# Mutating a nanobody against a SpoIIAA-like protein

The target is a SpoIIAA-like protein from Reichenbachiella: MDYSDRIKIILHKGKEIYYFDFSELRADEHPWLMEIGFNQALKTNPKKIRYISNVAKTRLNLESKEKASEIFDILKEKGIEYKGAVIGITGIQRLIVSAIDRDTYFTNSLEKAKDWLVEH

The starting nanobody, numbered sequentially along the chain: QVQLVESGGGLVQAGGSLRLSCAASGFSVSDNYVGWYRQAPGKEREFVAAISVLTDSTYYADSVKGRFTISRDNAKNTVYLQMNSLKPEDTAVYYCAVNLGFSRYRGGLLSYWGQGTQVTVSS

Modelled complex:
């Protein structure tokens, strides 16, 4: 329940990446932690948000999909570019994420996620 | 200086109601997520309710859904928790908290907590 440890800024090769630890969450926790994480990213008035979502052992459901879509629509309305990498997802859950953001990078390696986000 | 001050706790019979207030200073409740949490003796602190500033959504733990209502008054910079149909299992110290800023030492979010207000529900 310590949300301080779940949302961090990583500086990687001179670029800021938001790390969202959404692992091992109950279904009712994921949507509002997403809101907290993106709200913090928005406070800097960014042109681009780079983020990593670790969703290992967290079931992504319809509520998670709908909240993510709502947040991304807000980012688009504000003219903010976003690039996301997702860790800890396989199988059918990848389809859920791709339906929300087709440019999402899937990997199980934090280092690969960080490198991809700064290279693109 | 960020401060959160809870009030409105007390002793109430099962089935009764209480309204908790969280008066905030040093930040705006219109721009920051304020949540309610509780801790019963011998248990972990648990999430109760939160109100969104980004999507205007409200969030509730399953155990309080339909009985508790979170709201905010931006003019008073205060967040409320209306607790109806109280049960002995709701007995706990209730805290409000906000996440804002990032720690230079840990890189994680900073959390600021009130001192808590006791809610006791007798059977």
């Amino acid at each position: 329940m310590d949300y301080s440890d779940r949302i961090k800024i990583i500086l990687h090769k001179g670029k800021e990446i938001y790390y969202f630890d959404f692992s091992e969450l109950r279904a009712d926790e994921h949507p509002w932690l997403m809101e907290i994480g993106f709200n913090q990213a928005l406070k800097t008035n960014p042109k681009k948000i780079r983020y990593i979502s670790n969703v290992a052992k967290t079931r992504l459901n319809l509520e998670s999909k709908e909240k993510a879509s709502e947040i991304f629509d807000i980012l688009k309305e504000k003219g903010i570019e976003y690039k996301g990498a997702v860790i800890g997802i396989t199988g059918i859950q990848r389809l859920i994420v791709s339906a929300i953001d087709r440019d999402t990078y899937f990997t199980n390696s934090l280092e690969k996620a960080k490198d991809w986000l700064v290279e693109h | 200086q960020v401060q959160l001050v809870e009030s409105g706790g007390g002793l109430v019979q099962a089935g009764g109601s209480l309204r908790l207030s969280c008066a905030a200073s040093g930040f705006s409740v219109s721009d920051n997520y304020v949540g309610w949490y509780r801790q019963a003796p011998g248990k972990e602190r648990e999430f109760v309710a939160a109100i969104s500033v980004l999507t205007d959504s409200t969030y509730y733990a399953d155990s309080v859904k339909g009985r508790f209502t979170i709201s905010r008054d931006n003019a008073k910079n205060t967040v409320y928790l209306q607790m109806n149909s109280l049960k002995p299992e709701d007995t706990a110290v209730y805290y409000c908290a906000v996440n804002l800023g990032f720690s230079r030492y840990r890189g994680g979010l900073l959390s600021y907590w009130g001192q808590g207000t006791q809610v006791t529900v007798s059977s």

All structures and mutation effects here are computed, not measured.

## 1. L109Y

Modelling L109Y against the target places it far below the parent, our starting nanobody. In CDR3, L109 packs against the target's I7 and Q40, and its backbone hydrogen bonds to those of S4 and I7. The mutant has no reliable pose, so we can only suspect that the larger ring is hard to fit here.

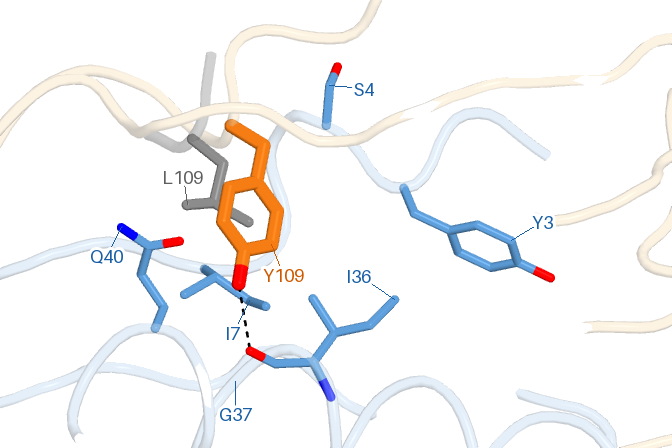
L109Y near the target's S4, I7, I36 and Q40, with the old side chain gray, the new one orange and target residues blue. Each close-up shows one of several predicted models, with close polar atoms joined by dashes; the text follows the consensus of the predictions, so the two can differ.

## 2. D31P

With D31P, the nanobody is predicted to bind far more loosely than the parent. The backbone of D31, in CDR1, hydrogen bonds to the target's K43, while the proline mutant finds no convincing placement. Proline restricts the backbone and may distort the loop.

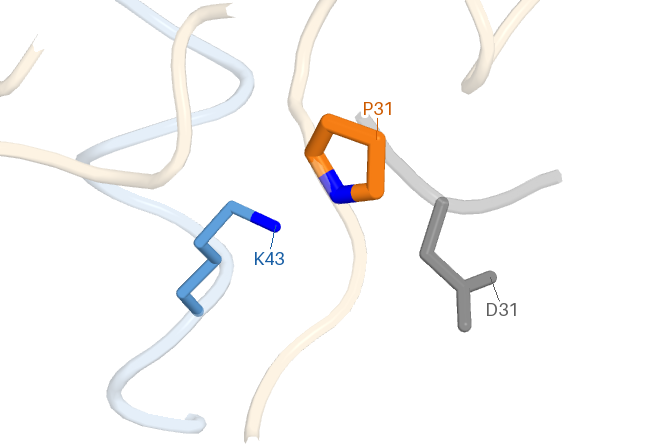
D31P beside the target's K43, with the mutant laid onto the parent's pose.

## 3. N99I

The predicted outcome of N99I is an improvement. This CDR3 position trades a backbone hydrogen bond to the target's Q40 for packing against I36, and a greasy side chain plausibly makes a better neighbour for that isoleucine than an amide does.

Contacts shift elsewhere too. The nanobody's R45 pairs backbones with the target's M1, E46 forms a salt bridge to the target's R26, and L54 packs against the target's E35, though L109 loses its backbone bond to the target's I7. This mutant becomes the parent.

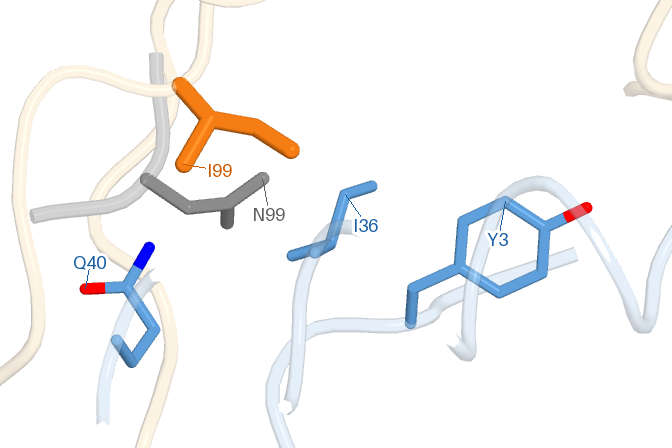
N99I with the target's Y3, I36 and Q40.

## 4. F102H

F102H is predicted to preserve affinity. In CDR3, F102 lies against the target's I7, K8, I9, Y18 and Q40. Histidine keeps the packing with I7, I9 and Q40, and adds one hydrogen bond to the I7 backbone and another from its own backbone to Q40. The polar gains seem to offset the lost packing, and the parent stays.

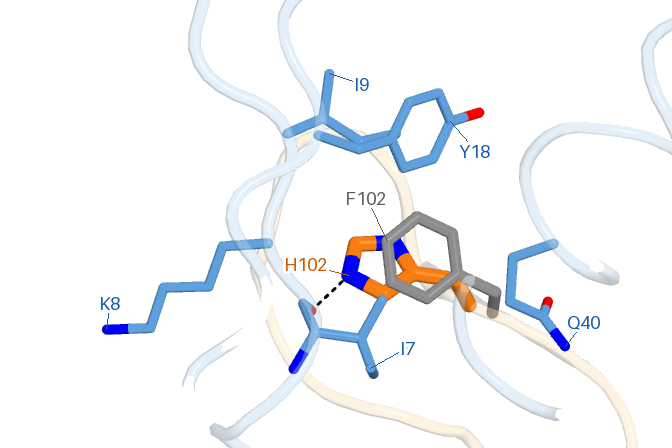
F102H against the target's I7, K8, I9, Y18 and Q40.

## 5. L54N

If we introduce L54N, we can expect looser binding. L54, in CDR2, packs against the target's E35 and L42 and makes a backbone hydrogen bond to E35. Asparagine only grazes the target's N39, and the nanobody's T55 and S57 both lose their hydrogen bonds to the target's K67. The leucine probably serves as a hydrophobic anchor that steadies its neighbours.

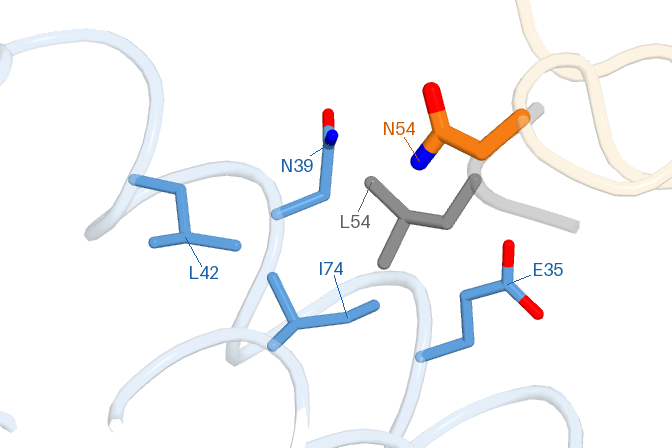
L54N with the target's E35, N39, L42 and I74.

## 6. V34I

V34I comes out about level with the parent in the predictions. Neither side chain at this CDR1 position makes lasting contact with the target, which may be why an extra carbon matters so little. The framework's Y37 stops packing against the target's Y3, at no evident cost. We keep valine.

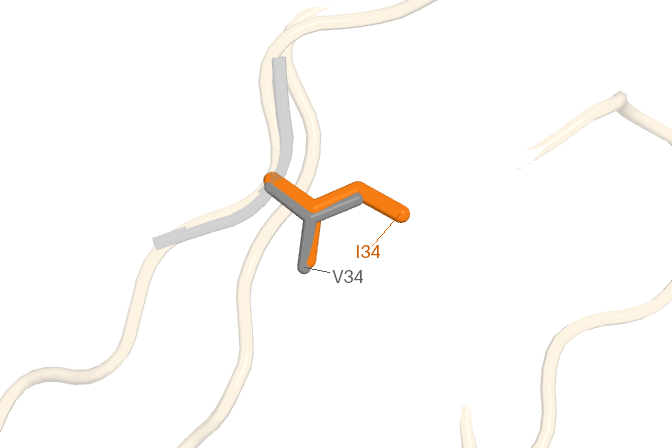
V34I, with no target residue close enough to draw.

## 7. S52N

Next is S52N, and the resulting nanobody is a far looser predicted binder than the parent. In CDR2, S52 hydrogen bonds to the target's E35. Asparagine could in principle do the same, yet the mutant has no dependable pose. A likely reason is that there is too little room for the larger side chain.

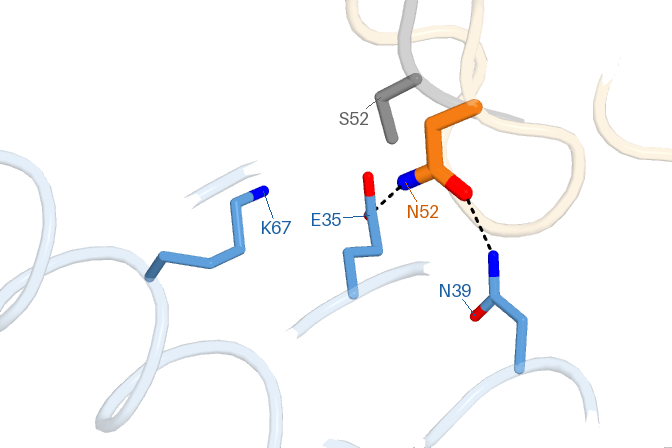
S52N near the target's E35, N39 and K67.

## 8. L109Y

The computed outcome of L109Y, now on the parent carrying I99, is a loss. This time there is a pose to inspect. Tyrosine keeps leucine's backbone bond to the target's S4 and its packing with S4, I7, I36 and Q40, and even adds a hydrogen bond to the I36 backbone. These contacts don't explain the drop, but leucine has now beaten tyrosine in two backgrounds.

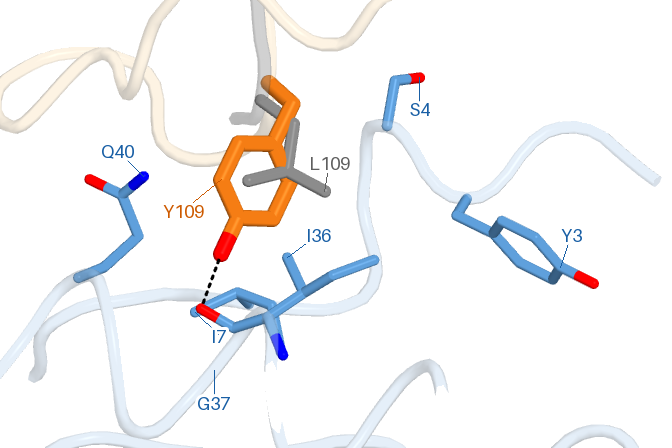
L109Y among the target's Y3, S4, I7, I36 and Q40.

## 9. R104S

R104S is predicted to be probably affinity-lowering. In the current parent, this CDR3 arginine packs against the target's I9, forms a salt bridge with E16 and hydrogen bonds to Y18. Serine holds none of these contacts, presumably because it is short and uncharged, and the nanobody's T55 also loses its bond to the target's K67. Arginine stays.

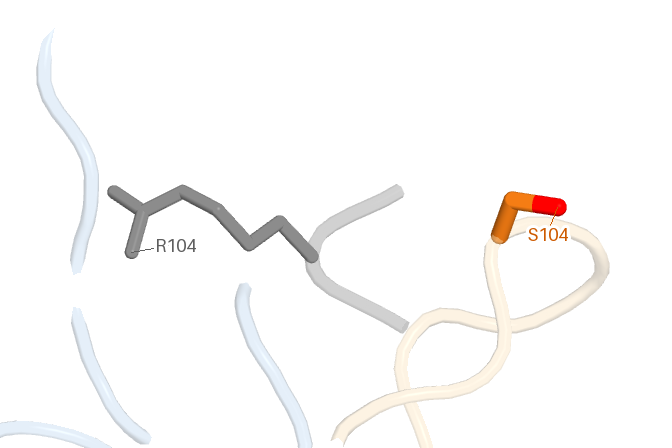
R104S, with the parent laid onto the mutant's pose and no target residue close enough to draw.

## 10. Y59V

With Y59V, the prediction is much looser binding. Y59, in CDR2, packs against the target's P31, W32, E35 and K67 and hydrogen bonds to the last two. Valine retains only the W32 contact, which suggests that the site needs tyrosine's broad ring and polar tip.

The framework suffers as well. Y37 loses its packing with the target's Y3, E46 loses its salt bridge to the target's R26, and D62 ends up near a like charge, the target's E63.

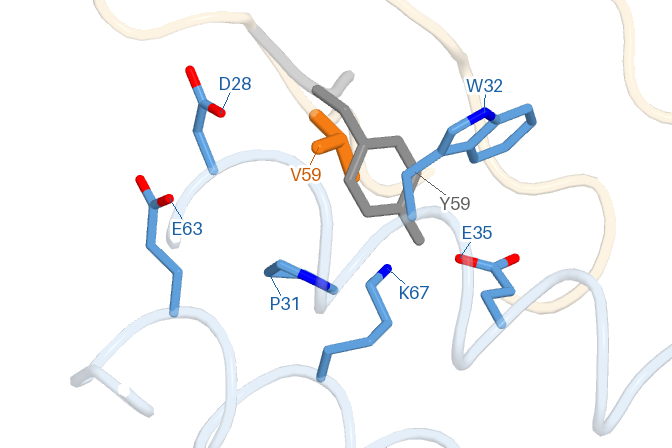
Y59V with the target's P31, W32, E35, E63 and K67.

## 11. Y59I and L109F

Modelling Y59I together with L109F puts the mutant far below the parent. No trustworthy pose emerges to compare with Y59's contacts around the target's E35 or L109's around the target's I7. Either mutation could be responsible, since each echoes an earlier loss: a branched aliphatic residue at 59 and an aromatic ring at 109.

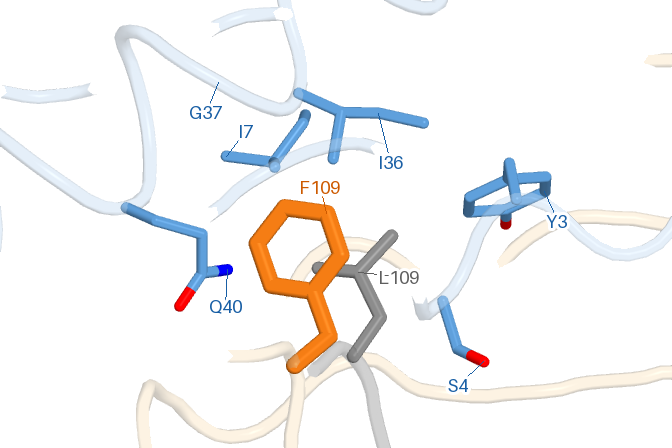
L109F near the target's Y3, S4, I7, I36 and Q40.

## 12. Y33D and F102L

Combining Y33D with F102L gives a tighter predicted binder than the parent. In CDR1, Y33 packs against the target's W32, E35, I36 and N39 and hydrogen bonds to E35. Aspartate keeps the W32 contact and hydrogen bonds to N39, though it brings a negative charge close to E35. At 102, leucine keeps phenylalanine's packing with the target's I7, I9, Y18 and Q40, drops K8 and adds a backbone hydrogen bond to Q40.

CDR2 also gains packing, with S52 against the target's E35 and L54 against the target's F38 and I71. Smaller side chains may let the nanobody settle closer, but we can't assign the gain to either mutation alone. Both go into the new parent.

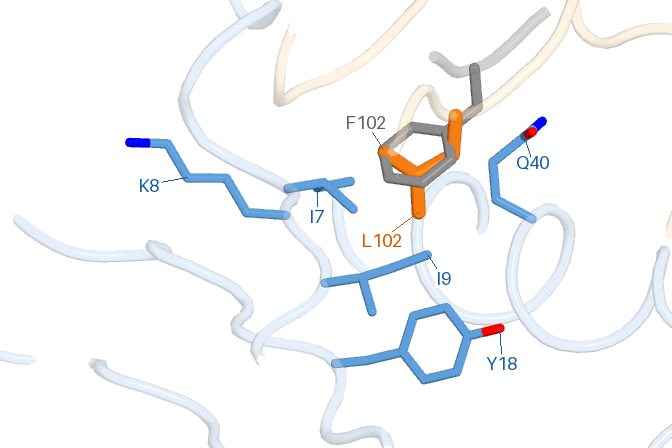
F102L against the target's I7, K8, I9, Y18 and Q40.

## 13. S52G

For S52G, the predicted outcome is an improvement. Serine packs against the target's E35 and hydrogen bonds to it, whereas glycine only brushes W32 and E35. However, the backbone of the nanobody's V53 now hydrogen bonds to E35. Three other contacts go: N32's bond to the target's K43, F47's packing with the target's E29 and L54's packing with E35.

Taken with S52N, this suggests that space is tight at 52, and that removing the side chain lets the loop's backbone engage E35. Glycine is carried forward.

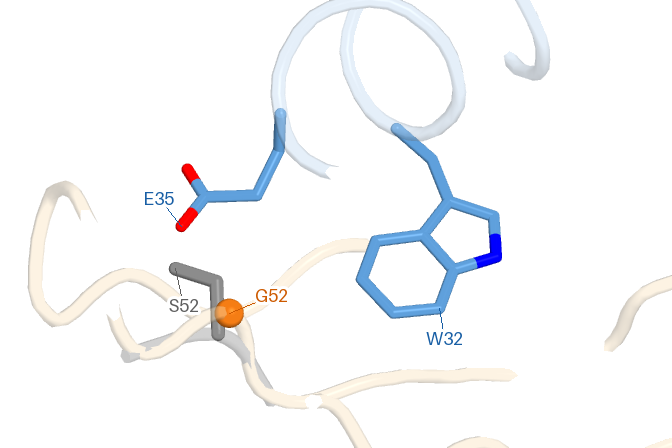
S52G beside the target's W32 and E35.

## 14. D31N

D31N is expected to leave affinity about where it is. The backbone hydrogen bond from position 31 to the target's K43 fades to a marginal contact, so neither that bond nor the negative charge seems essential. This fits the idea that proline's problem was loop shape. The parent keeps D31.

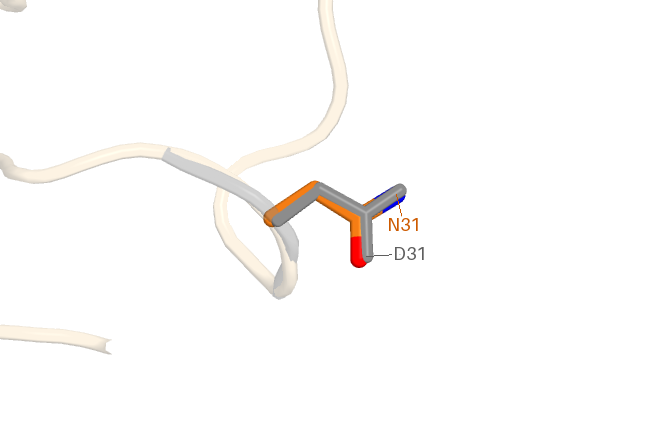
D31N, with no target residue close enough to draw.

## 15. D33E

If we make D33E, the model predicts looser binding. Glutamate keeps aspartate's contact with the target's W32 and its hydrogen bond to N39, while adding packing with I36 and N39 and a hydrogen bond to Q40. Its charge still sits near the target's E35, and the nanobody's E46 loses its salt bridge to the target's R26.

The richer local contacts don't account for the loss. Perhaps the longer side chain nudges the whole nanobody out of position.

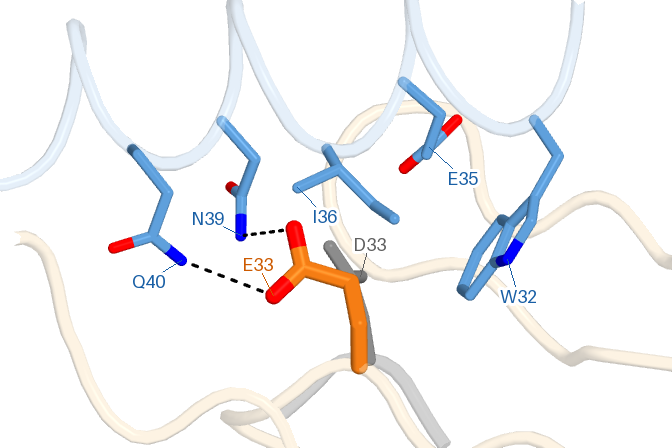
D33E with the target's W32, E35, I36, N39 and Q40.

## 16. N32Y

The predictions place N32Y roughly level with the parent. By now N32, in CDR1, only skims the target's K43, and tyrosine does no more, so the ring seems to have nothing useful to reach. The nanobody's L109 stops packing against the target's S4 without an apparent penalty. We keep asparagine.

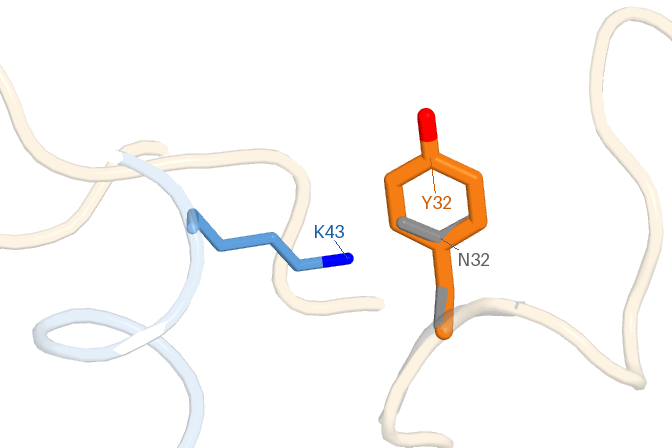
N32Y near the target's K43.

## 17. I51L

I51L yields a nanobody predicted to bind about as tightly as the parent. Both isomers at this CDR2 position make only glancing contact with the target's W32, so moving the branch probably changes little at the interface. The parent is unchanged.

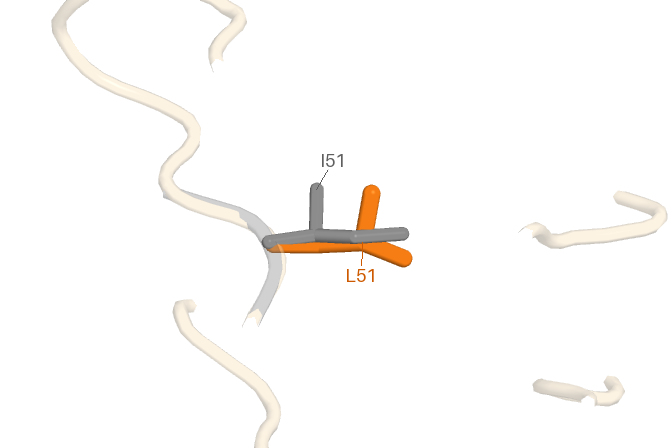
I51L, with no target residue close enough to draw.

## 18. G52S and Y59K

The computed outcome of G52S with Y59K is a large loss. Serine packs against the target's W32 and regains its hydrogen bond to E35, while V53's backbone bond to E35 disappears. Lysine keeps only the W32 contact out of tyrosine's network with the target's P31, W32, E35 and K67. The nanobody's N32 recovers its bond to the target's K43 and D33 no longer sits near E35, but E46 loses its salt bridge to the target's R26.

We already know that serine fares worse than glycine in this background. Lysine probably adds to the damage, since it sheds the same contacts that valine did.

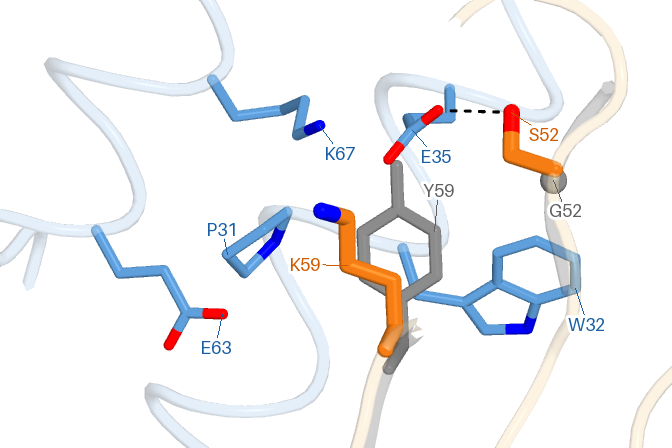
G52S and Y59K with the target's P31, W32, E35, E63 and K67.

## What this target wants

The best design is mutant 13, which carries Y33D, S52G, N99I and F102L. It has a confident modelled interface and is predicted to bind far better than the starting nanobody.

Its sequence: QVQLVESGGGLVQAGGSLRLSCAASGFSVSDNDVGWYRQAPGKEREFVAAIGVLTDSTYYADSVKGRFTISRDNAKNTVYLQMNSLKPEDTAVYYCAVILGLSRYRGGLLSYWGQGTQVTVSS

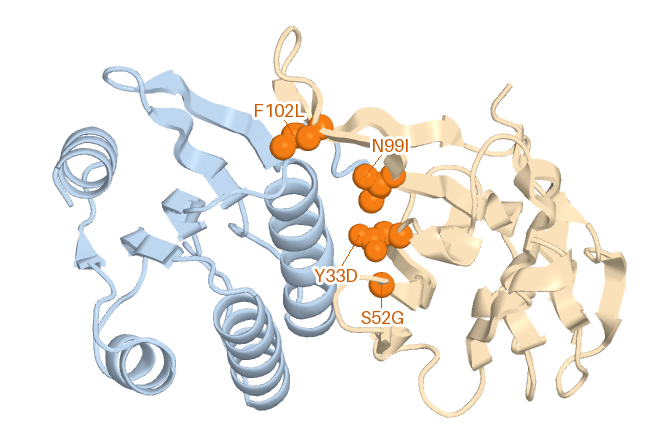
The final complex, with the target pale blue, the nanobody pale orange and side chains that differ from the start as orange spheres.

The predictions favor a CDR2 that fits closely around the target's E35. That means glycine at 52, with the backbones of V53, L54 and T55 all hydrogen bonding to the glutamate. Position 54 suits a hydrophobic side chain, with leucine covering the target's F38, L42, I71 and I74. Position 59 does best with tyrosine, which packs against the target's P31 and W32 and bonds to E35 and K67.

In CDR3, the predictions favor medium-sized aliphatic residues: I99 against the target's I36, and L109 against the target's Y3, S4, I7 and I36. Position 102, facing the target's I7, I9 and Q40, is more flexible, with histidine matching phenylalanine and leucine arriving in a successful pair. Its partner in that pair, aspartate at 33, bonds to the target's N39. Arginine at 104 is probably worth keeping for its salt bridge to the target's E16.

The changes to avoid, by these predictions, are proline at 31, glutamate in place of aspartate at 33, asparagine at 52 or 54, loss of the tyrosine at 59, and tyrosine at 109. D31N, N32Y, V34I and I51L, all at positions with little side-chain contact, make no clear difference. Fit appears to matter more than added contacts, since both L109Y and D33E gain a hydrogen bond and still come out worse.